# An antibody against the helical face of a small auxin up-regulated protein

A phenylalanine, set just after a proline on a helix, sits in the middle of this site. Small hydrophobic side chains lie beside it, and charged ones line the rim. The target is a small auxin up-regulated protein from Petrosaviidae, possibly just one domain of it, and the binder is an antibody Fv. All structures and outcomes here are computed predictions of the interface, and none is measured.

Target sequence: MGSRRGPSCKFESSETPKGYVPVLVVAGERSERFMLRVELFKHPFIVALLQRAAEEFGFQQRGVIRLPCDVEEFRRALLELS

Starting antibody: VH: QVQLQESGPGLVKPSETLSLTCTVSGGSVSSVYSAWGWIRQPPGKGLEWIGSIYAKVLTAYNPSLKSRVTISVDTSKNQFSLKMNSMTAADTAVYYCARGRYIYSRSRDEWELGPIDYWGQGTLVTVSS VL: QSALTQPPSVSGAPGQRVAISCTGSSANIGAGSDFHWYQQLPRTAPKLLIYGNPKRPSGVPDRFSGSQSGTSASLVITGLQPEDEADYFCQSAGSNPFGIVFGTGTKVTVL

Computed backbone of the complex, before any changes:
Amino acid sequence: MGSRRGPSCKFESSETPKGYVPVLVVAGERSERFMLRVELFKHPFIVALLQRAAEEFGFQQRGVIRLPCDVEEFRRALLELS
Amino acid sequence: QVQLQESGPGLVKPSETLSLTCTVSGGSVSSVYSAWGWIRQPPGKGLEWIGSIYAKVLTAYNPSLKSRVTISVDTSKNQFSLKMNSMTAADTAVYYCARGRYIYSRSRDEWELGPIDYWGQGTLVTVSS
Amino acid sequence: QSALTQPPSVSGAPGQRVAISCTGSSANIGAGSDFHWYQQLPRTAPKLLIYGNPKRPSGVPDRFSGSQSGTSASLVITGLQPEDEADYFCQSAGSNPFGIVFGTGTKVTVL
Repeated sequence: MGSRRGPSCKFESSETPKGYVPVLVVAGERSERFMLRVELFKHPFIVALLQRAAEEFGFQQRGVIRLPCDVEEFRRALLELS
Repeated sequence: QVQLQESGPGLVKPSETLSLTCTVSGGSVSSVYSAWGWIRQPPGKGLEWIGSIYAKVLTAYNPSLKSRVTISVDTSKNQFSLKMNSMTAADTAVYYCARGRYIYSRSRDEWELGPIDYWGQGTLVTVSS
Repeated sequence: QSALTQPPSVSGAPGQRVAISCTGSSANIGAGSDFHWYQQLPRTAPKLLIYGNPKRPSGVPDRFSGSQSGTSASLVITGLQPEDEADYFCQSAGSNPFGIVFGTGTKVTVL
């Protein structure tokens, strides 16, 4: 399930839930943050996006991991993975 | 339930570009578990993998063909396509579109590209003047 | 990518056992990769016969079995039938993590 944002919503904690890694899915001007279970980073879909990210954003990424993918396509893919 | 159907010309002139399309029914070309590929077989000879596209994101090509091959996807038609430039008589073959599945390997604790579980019927492409 | 090596042909009488070898190397496949087998009847597309180690799709008789070790695999057909006369190809993942490699193919002749 992809991340959900409410208007003007504040969250109490800035910590990532245990067993999860935050990612930013980016296509053009659109982006959305998702929390991925760490096990998904072995999945070939995520591996493929990480390879594309290295080609597009370079190998030394700082901060949250960026994945080059259409946001709605990524959301649909995550539902299929779960 | 997945069905694959190749379409395109059966005759191509030397030096020209082959363009084939595979229409997929019963599955999605965007599935995160499937790779969609092209395989060819010269008459009386073995199978040669040309290349595959995975989840619209990643293409992989046979190194011997990579310089002249492009595989692409059209999600609105649920199709994937092959373009192969600079055709020669050596490229005469039956061309298959196919689906491979990624499966989880417990012994390696990794996902692997598994079997090709669906094949099109094949289309003969002859390269002749 | 080099093809996996298979014998060009094997033969047997009806009811007998034949085995088809499929030999790769660390140069063209990863150690521990699974092997798959395809049957191609004359003038037809290949069809999946064995996948993983050694699973059979629904409808494939249990007289077809596969095994593998290291970078090599074997397909065994017991109780050979006339309809088993076909070409057989092995396949594994290539050293490229998203590529595949086919074997050279083996013609099985039923005497």

Residues are numbered sequentially along each chain, without a standard antibody scheme. The central pair is the target's Pro44 and Phe45. Heavy-chain CDR-H1 reaches the target's Glu80, CDR-H2 covers the patch from Phe45 to Arg52, and CDR-H3 and light-chain CDR-L3 approach Pro44.

## The heavy-chain loops around target Phe45

Round 1 changes heavy-chain Ser31 to Asn, Ala55 to Asn, Val57 to Gln and Tyr102 to Arg, which is predicted to destabilize the complex relative to the start. In the starting design, Ser31 hydrogen-bonds to target Glu80, while Ala55, Val57 and Tyr102 rest on target Phe45, Leu49 and Pro44, respectively. Polar replacements may suit that greasy surface poorly, but the variant has no reliable pose and no single change can be blamed.

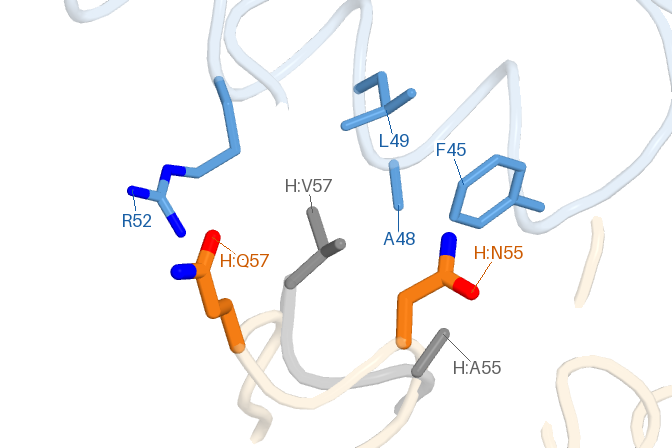
Heavy-chain Val57 to Gln and Ala55 to Asn are overlaid on the earlier pose near target Phe45, Ala48, Leu49 and Arg52, with old side chains gray, new ones orange and target residues blue. Each close-up shows one of several predicted models, with close polar atoms joined by dashes; the text follows the consensus of the predictions, so the two can differ.

In round 2, heavy-chain Tyr54 to Phe is predicted to destabilize the complex. The tyrosine lies against target Pro44, Phe45 and Ala48 and hydrogen-bonds to the Phe45 backbone. Phenylalanine keeps the ring but lacks the hydroxyl, and the antibody is no longer placed with confidence. The hydrogen bond probably helps seat the loop in this form.

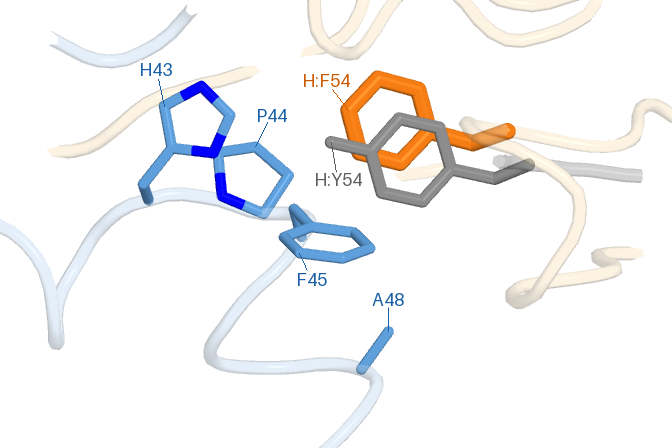
Heavy-chain Tyr54 to Phe is shown with target His43, Pro44, Phe45 and Ala48.

Round 3 combines heavy-chain Val32 to Arg, Tyr102 to Gly, Asp109 to Ser and Trp111 to Gly, and the prediction is a less stable complex. Val32 nestles among target His43, Phe45, Ala77, Glu80 and Leu81, probably a tight space for arginine. The other changes remove the rings on target Pro44 and the salt bridge to target Lys42. Any of these could explain why no dependable pose emerges.

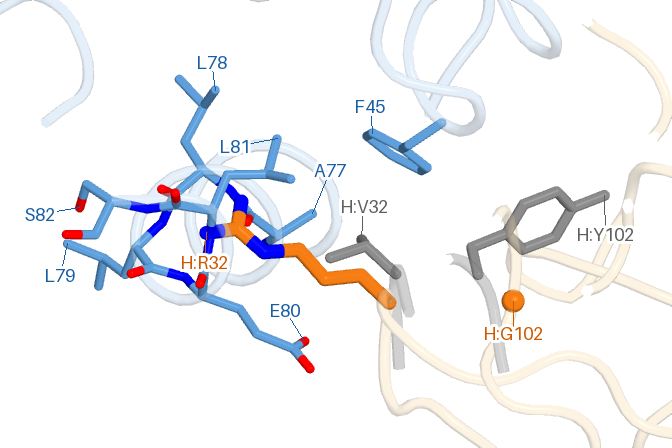
Heavy-chain Val32 to Arg and Tyr102 to Gly are overlaid on the earlier pose, with target Phe45, Ala77, Glu80 and Leu81.

Heavy-chain Val57 to Glu, in round 4, is predicted to destabilize the complex. Valine touches target Ala48, Leu49 and Arg52. Glutamate could in principle pair with that arginine, but the pose is too uncertain to show it. Burying a charge beside the hydrophobic residues may cost more than the pairing returns.

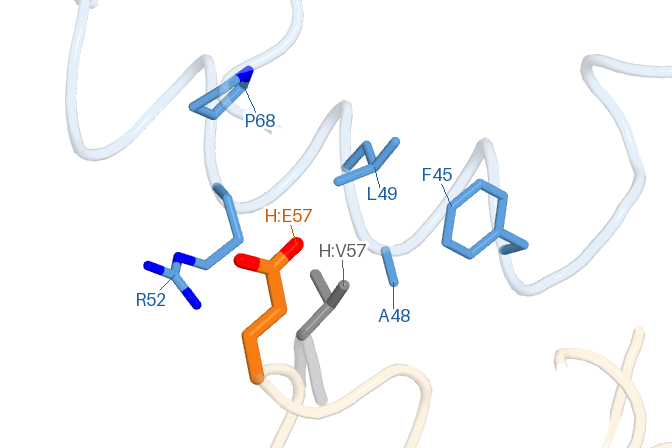
Heavy-chain Val57 to Glu is overlaid on the earlier pose near target Phe45, Ala48, Leu49 and Arg52.

Round 5 brings heavy-chain Val32 to Arg, Tyr54 to Ala, Ala55 to Gly and Tyr102 to Asp, with a predicted loss of stability. All the original residues touch target Pro44 or Phe45. Shrinking some and charging others plausibly strips the cover from that pair, though the variant's placement is unresolved. The starting design remains the best so far.

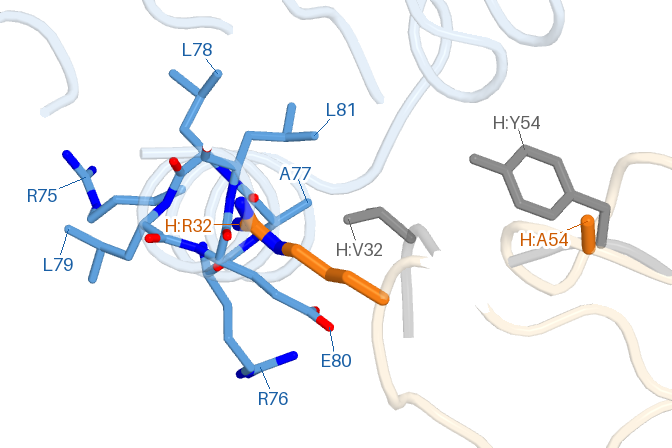
Heavy-chain Val32 to Arg and Tyr54 to Ala are overlaid on the earlier pose, with target Arg76, Ala77, Glu80 and Leu81.

## The light chain near target Pro44 and Val47

Round 6 changes light-chain Pro97 to Leu and is predicted to stabilize the complex greatly. Proline makes no consistent contact with the target, whereas leucine reaches target Pro44 and Val47. Its longer nonpolar side chain likely covers hydrophobic surface that was left open.

Other contacts shift too. Light-chain Phe98 gains target Ala48, and heavy-chain Val57 trades target Ala48 for Phe45. Heavy-chain Tyr33 loses its contact with target Leu81 and its hydrogen bond to the target's Glu80 backbone. This variant becomes the best design so far, and Leu97 is carried forward.

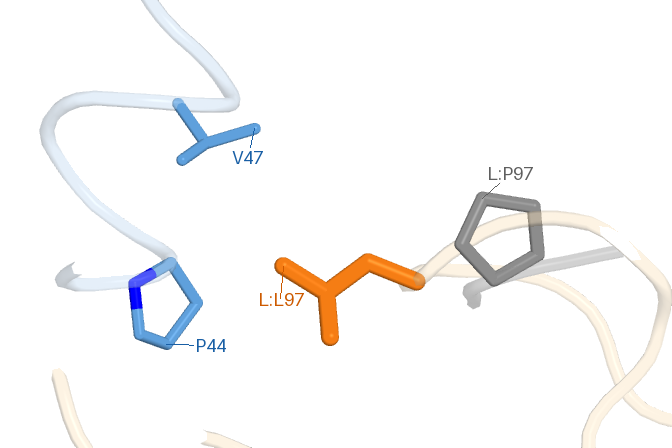
Light-chain Pro97 to Leu is shown with target Pro44 and Val47.

## The hydrophobic patch and its charged rim

Round 7 makes heavy-chain Ser31 to Ala, Val32 to Asn and Asp109 to Gly, plus light-chain Phe98 to Leu. A large destabilization is predicted against the new best design. Alanine lacks the hydroxyl that serine offers target Glu80, and glycine cannot form a salt bridge with target Lys42. Asparagine also brings an amide into Val32's largely nonpolar niche. With no trustworthy pose, these costs cannot be separated.

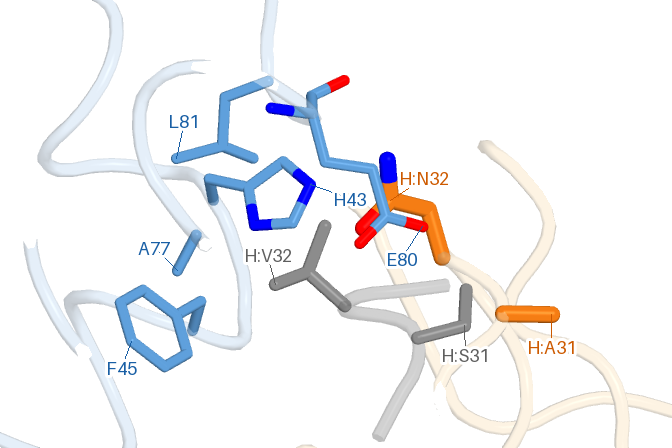
Heavy-chain Val32 to Asn and Ser31 to Ala are overlaid on the earlier pose near target His43, Phe45, Ala77, Glu80 and Leu81.

In round 8, heavy-chain Ser30 to Arg, Leu58 to Phe and Tyr102 to Arg join light-chain Phe98 to Val, and the set is predicted to destabilize the complex strongly. Ser30 only grazes target Arg76 and Glu80. Leu58 rests on target Ala48 and Arg52, and Phe98 on target Val47 and Ala48. Resizing both hydrophobic residues may spoil their fit, as may putting a charge by target Pro44, but the binding mode is uncertain.

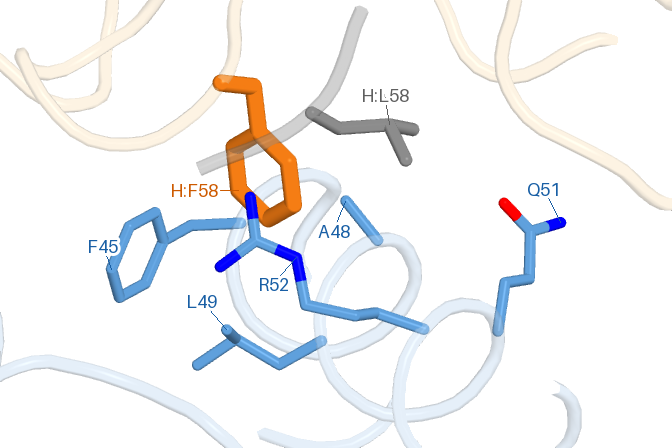
Heavy-chain Leu58 to Phe is shown with target Phe45, Ala48, Leu49, Gln51 and Arg52.

Round 9 changes heavy-chain Ser31 to Asn, Val57 to Tyr, Leu58 to Pro and Asp109 to His, giving a much less stable predicted complex and no firm pose. In the best design so far, Val57 sits on target Phe45 and Leu49, and its backbone hydrogen-bonds to target Arg52. A bulky ring followed by a proline could distort this stretch. Histidine also gives up the negative charge facing target Lys42.

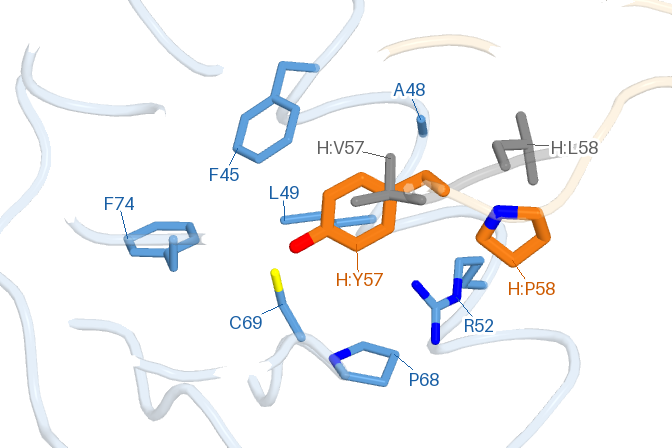
Heavy-chain Val57 to Tyr and Leu58 to Pro are overlaid on the earlier pose near target Phe45, Ala48, Leu49 and Arg52.

Heavy-chain Ser31 to Asn, Tyr102 to Leu and Trp111 to His, with light-chain Leu97 to Tyr, make up round 10 and are predicted to destabilize the complex sharply. Tyr102, Trp111 and Leu97 all meet target Pro44, and Trp111 also spans target Lys42 and His43. Aromatic faces stack well on proline, so losing the larger heavy-chain rings may matter. The model offers no clear placement to check this.

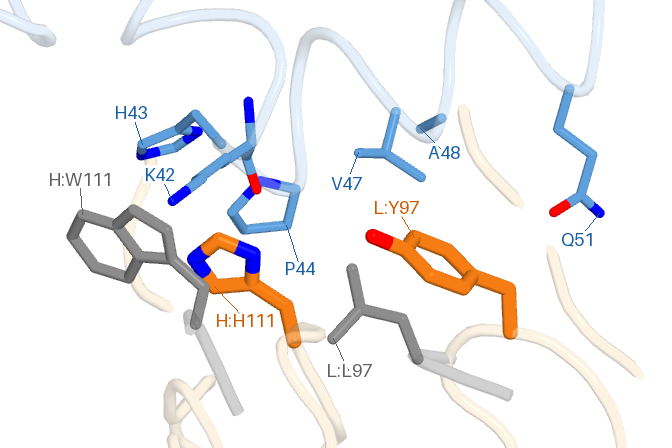
Heavy-chain Trp111 to His and light-chain Leu97 to Tyr are overlaid on the earlier pose near target Lys42, His43, Pro44 and Val47.

Round 11 tries heavy-chain Val32 to Ile, Tyr102 to Asn and Asp109 to Pro, alongside light-chain Leu97 to Gln. Predicted stability falls steeply. Amides replace side chains that cover target Pro44, and the partner for target Lys42 disappears. Isoleucine is a mild substitution, but this company and an unsettled pose leave its own effect unknown.

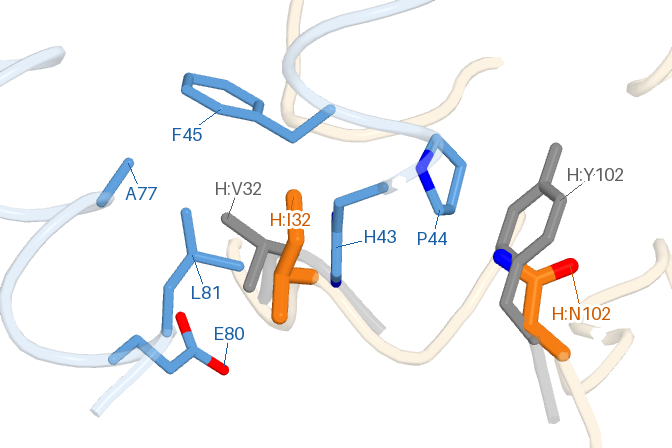
Heavy-chain Val32 to Ile and Tyr102 to Asn are overlaid on the earlier pose near target His43, Pro44, Phe45, Ala77 and Leu81.

For round 12, heavy-chain Ser30 to Asp, Ser31 to Lys and Leu58 to Ala accompany light-chain Phe98 to Leu, and the complex is predicted to be heavily destabilized. Lysine might seem a good replacement for the serine facing target Glu80, but no credible pose supports a salt bridge. Both residues covering target Ala48 also shrink, which may loosen the packing. Nothing from rounds 7 to 12 is kept.

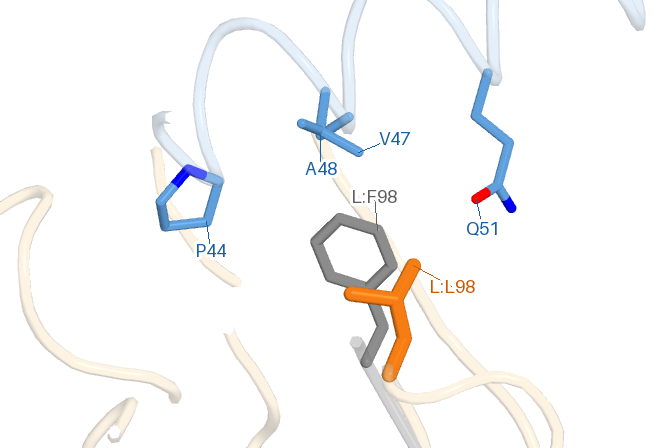
Light-chain Phe98 to Leu is overlaid on the earlier pose near target Pro44, Val47, Ala48 and Gln51.

## CDR-H2 and its neighbours, from target Pro44 to Glu73

Round 13 changes heavy-chain Lys56 to Arg, which leaves predicted stability about the same. Lysine forms a salt bridge with target Glu73, close to the like charge of target Arg76. Arginine keeps the bridge and adds some packing against Glu73. Either positive side chain appears to serve, and the best design so far retains lysine.

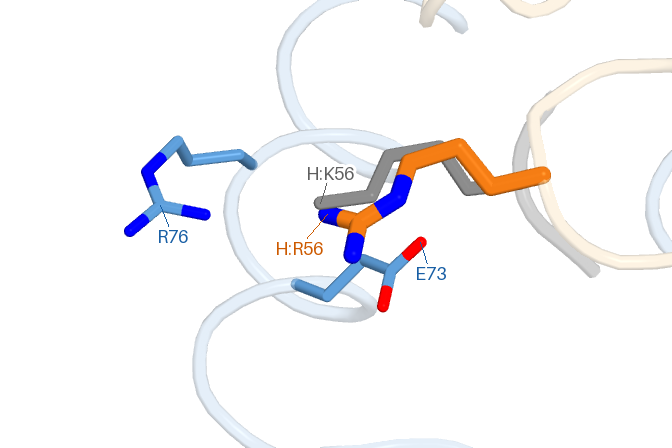
Heavy-chain Lys56 to Arg is shown with target Glu73 and Arg76.

In round 14, heavy-chain Val57 to Ser is predicted to destabilize the complex considerably. Serine hydrogen-bonds to target Arg52 but gives up valine's packing on target Phe45 and Leu49. Heavy-chain Trp111 also slips off target Lys42, and light-chain Phe98 off target Val47. The polar contact apparently cannot make up for leaving the hydrophobic patch less covered.

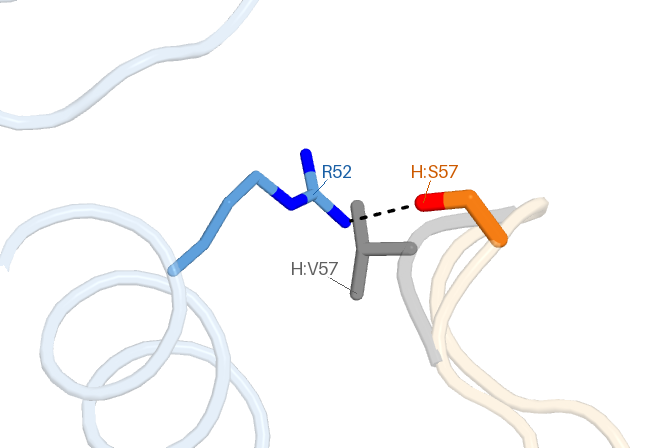
Heavy-chain Val57 to Ser is shown with target Arg52, the old binder overlaid on the new pose.

A large drop in predicted stability follows heavy-chain Tyr54 to Leu in round 15. Leucine is hydrophobic, but it has neither the ring that spreads over target Pro44, Phe45 and Ala48 nor the hydroxyl for the Phe45 backbone. The antibody finds no convincing pose, suggesting that the loop as it stands depends on tyrosine.

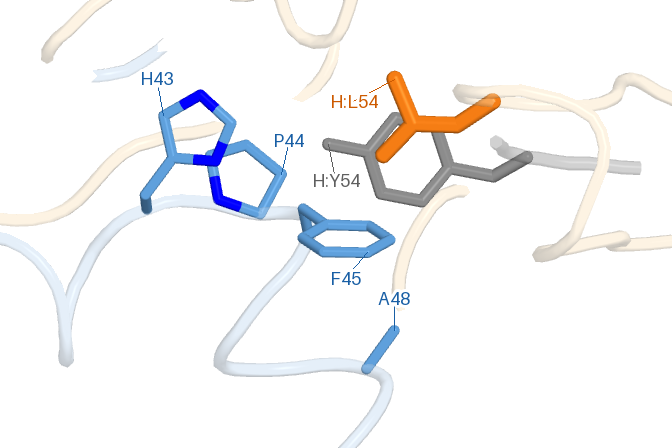
Heavy-chain Tyr54 to Leu is shown with target His43, Pro44, Phe45 and Ala48.

Round 16 combines heavy-chain Ala55 to Ser, Gly100 to Ala and Arg108 to Lys with light-chain Phe98 to Lys, and is predicted to destabilize the complex severely. Ser55 still touches target Phe45, and heavy-chain positions 100 and 108 make no lasting contact before or after. Lys98 abandons target Val47 and Ala48. Heavy-chain Val57 also loses target Phe45 and Leu49, and Trp111 loses target Lys42. Replacing the phenylalanine with a charge is a plausible cause, though it is not tested alone.

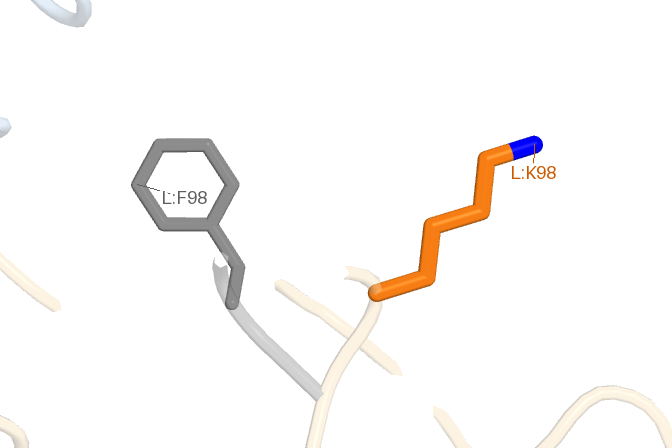
Light-chain Phe98 to Lys is shown with the old binder overlaid on the new pose, and no target residue is near enough to be drawn.

With heavy-chain Tyr54 to Ala in round 17, the complex is predicted to be far less stable. A methyl group can supply neither tyrosine's hydrogen bond nor its reach across target Pro44 and Phe45, and the pose becomes indeterminate. Phenylalanine, leucine and alanine all do worse than tyrosine when the neighbouring residues stay unchanged.

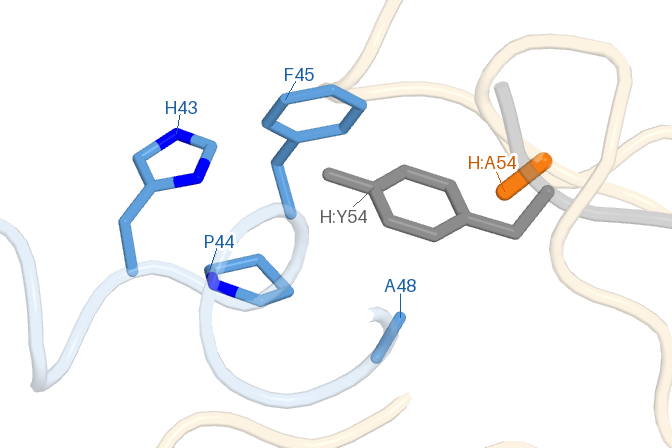
Heavy-chain Tyr54 to Ala is overlaid on the earlier pose near target His43, Pro44, Phe45 and Ala48.

Round 18 changes heavy-chain Tyr54 to Leu, Ala55 to Gly, Lys56 to Arg and Val57 to Ser, which together are predicted to stabilize the complex. Leu54 stays on target Pro44 and Phe45 without tyrosine's hydrogen bond. Gly55 leaves Phe45 and just brushes target Glu73. Arg56 now forms a salt bridge with target Asp70, packs on Glu73 and makes a backbone hydrogen bond to it, while remaining near target Arg76. Ser57 hydrogen-bonds to target Arg52 through both backbone and side chain. The unchanged heavy-chain Leu58 gains target Phe45 and Leu49, although light-chain Phe98 loses target Val47.

Singly, Leu54 and Ser57 are each predicted to be very costly, and Arg56 about neutral. Together with Gly55, they seem to reseat the loop so that Leu58 takes over valine's hydrophobic job. Glycine's flexibility may allow this, but it is never tried alone, so the credit belongs to the set. All four changes are kept.

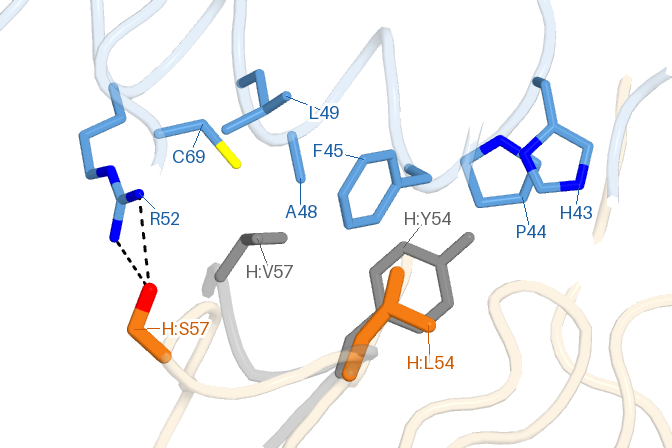
Heavy-chain Tyr54 to Leu and Val57 to Ser are shown with target Pro44, Phe45, Ala48, Leu49 and Arg52.

## The whole interface

The round 18 design is the best overall, carrying light-chain Leu97 and heavy-chain Leu54, Gly55, Arg56 and Ser57. Its interface is modelled with confidence, and the complex is predicted to be far more stable than the starting one.

Resulting antibody: VH: QVQLQESGPGLVKPSETLSLTCTVSGGSVSSVYSAWGWIRQPPGKGLEWIGSILGRSLTAYNPSLKSRVTISVDTSKNQFSLKMNSMTAADTAVYYCARGRYIYSRSRDEWELGPIDYWGQGTLVTVSS VL: QSALTQPPSVSGAPGQRVAISCTGSSANIGAGSDFHWYQQLPRTAPKLLIYGNPKRPSGVPDRFSGSQSGTSASLVITGLQPEDEADYFCQSAGSNLFGIVFGTGTKVTVL

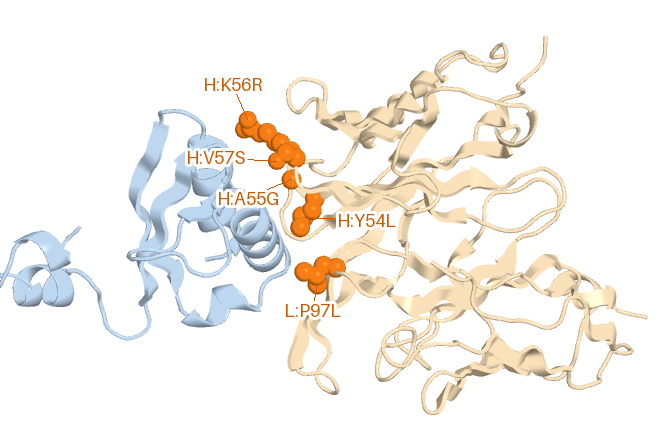
The whole complex is shown with the target pale blue, the binder pale orange and the side chains that differ from the start as orange spheres.

The predictions favor continuous nonpolar cover over the target's Pro44, Phe45, Val47, Ala48 and Leu49. Leucine at light-chain 97 gives the clearest single gain. Around it, the favored design has aromatic rings at light-chain 98 and heavy-chain 102 and 111, and a compact valine at heavy-chain 32, although these are only ever changed in groups.

At the rim, the favored design pairs heavy-chain Asp109 with target Lys42, heavy-chain Ser31 with target Glu80, and a positive side chain at heavy-chain 56 with target Glu73 or Asp70.

CDR-H2 has two favorable arrangements. One uses heavy-chain Tyr54 and Val57. The other, predicted to be more stable, uses Leu54, Gly55, Arg56 and Ser57, with Leu58 covering the patch. The predictions argue against moving Leu54 or Ser57 alone into the first arrangement, putting charges on the hydrophobic centre, or trading packing for a hydrogen bond unless a neighbour takes over the packing.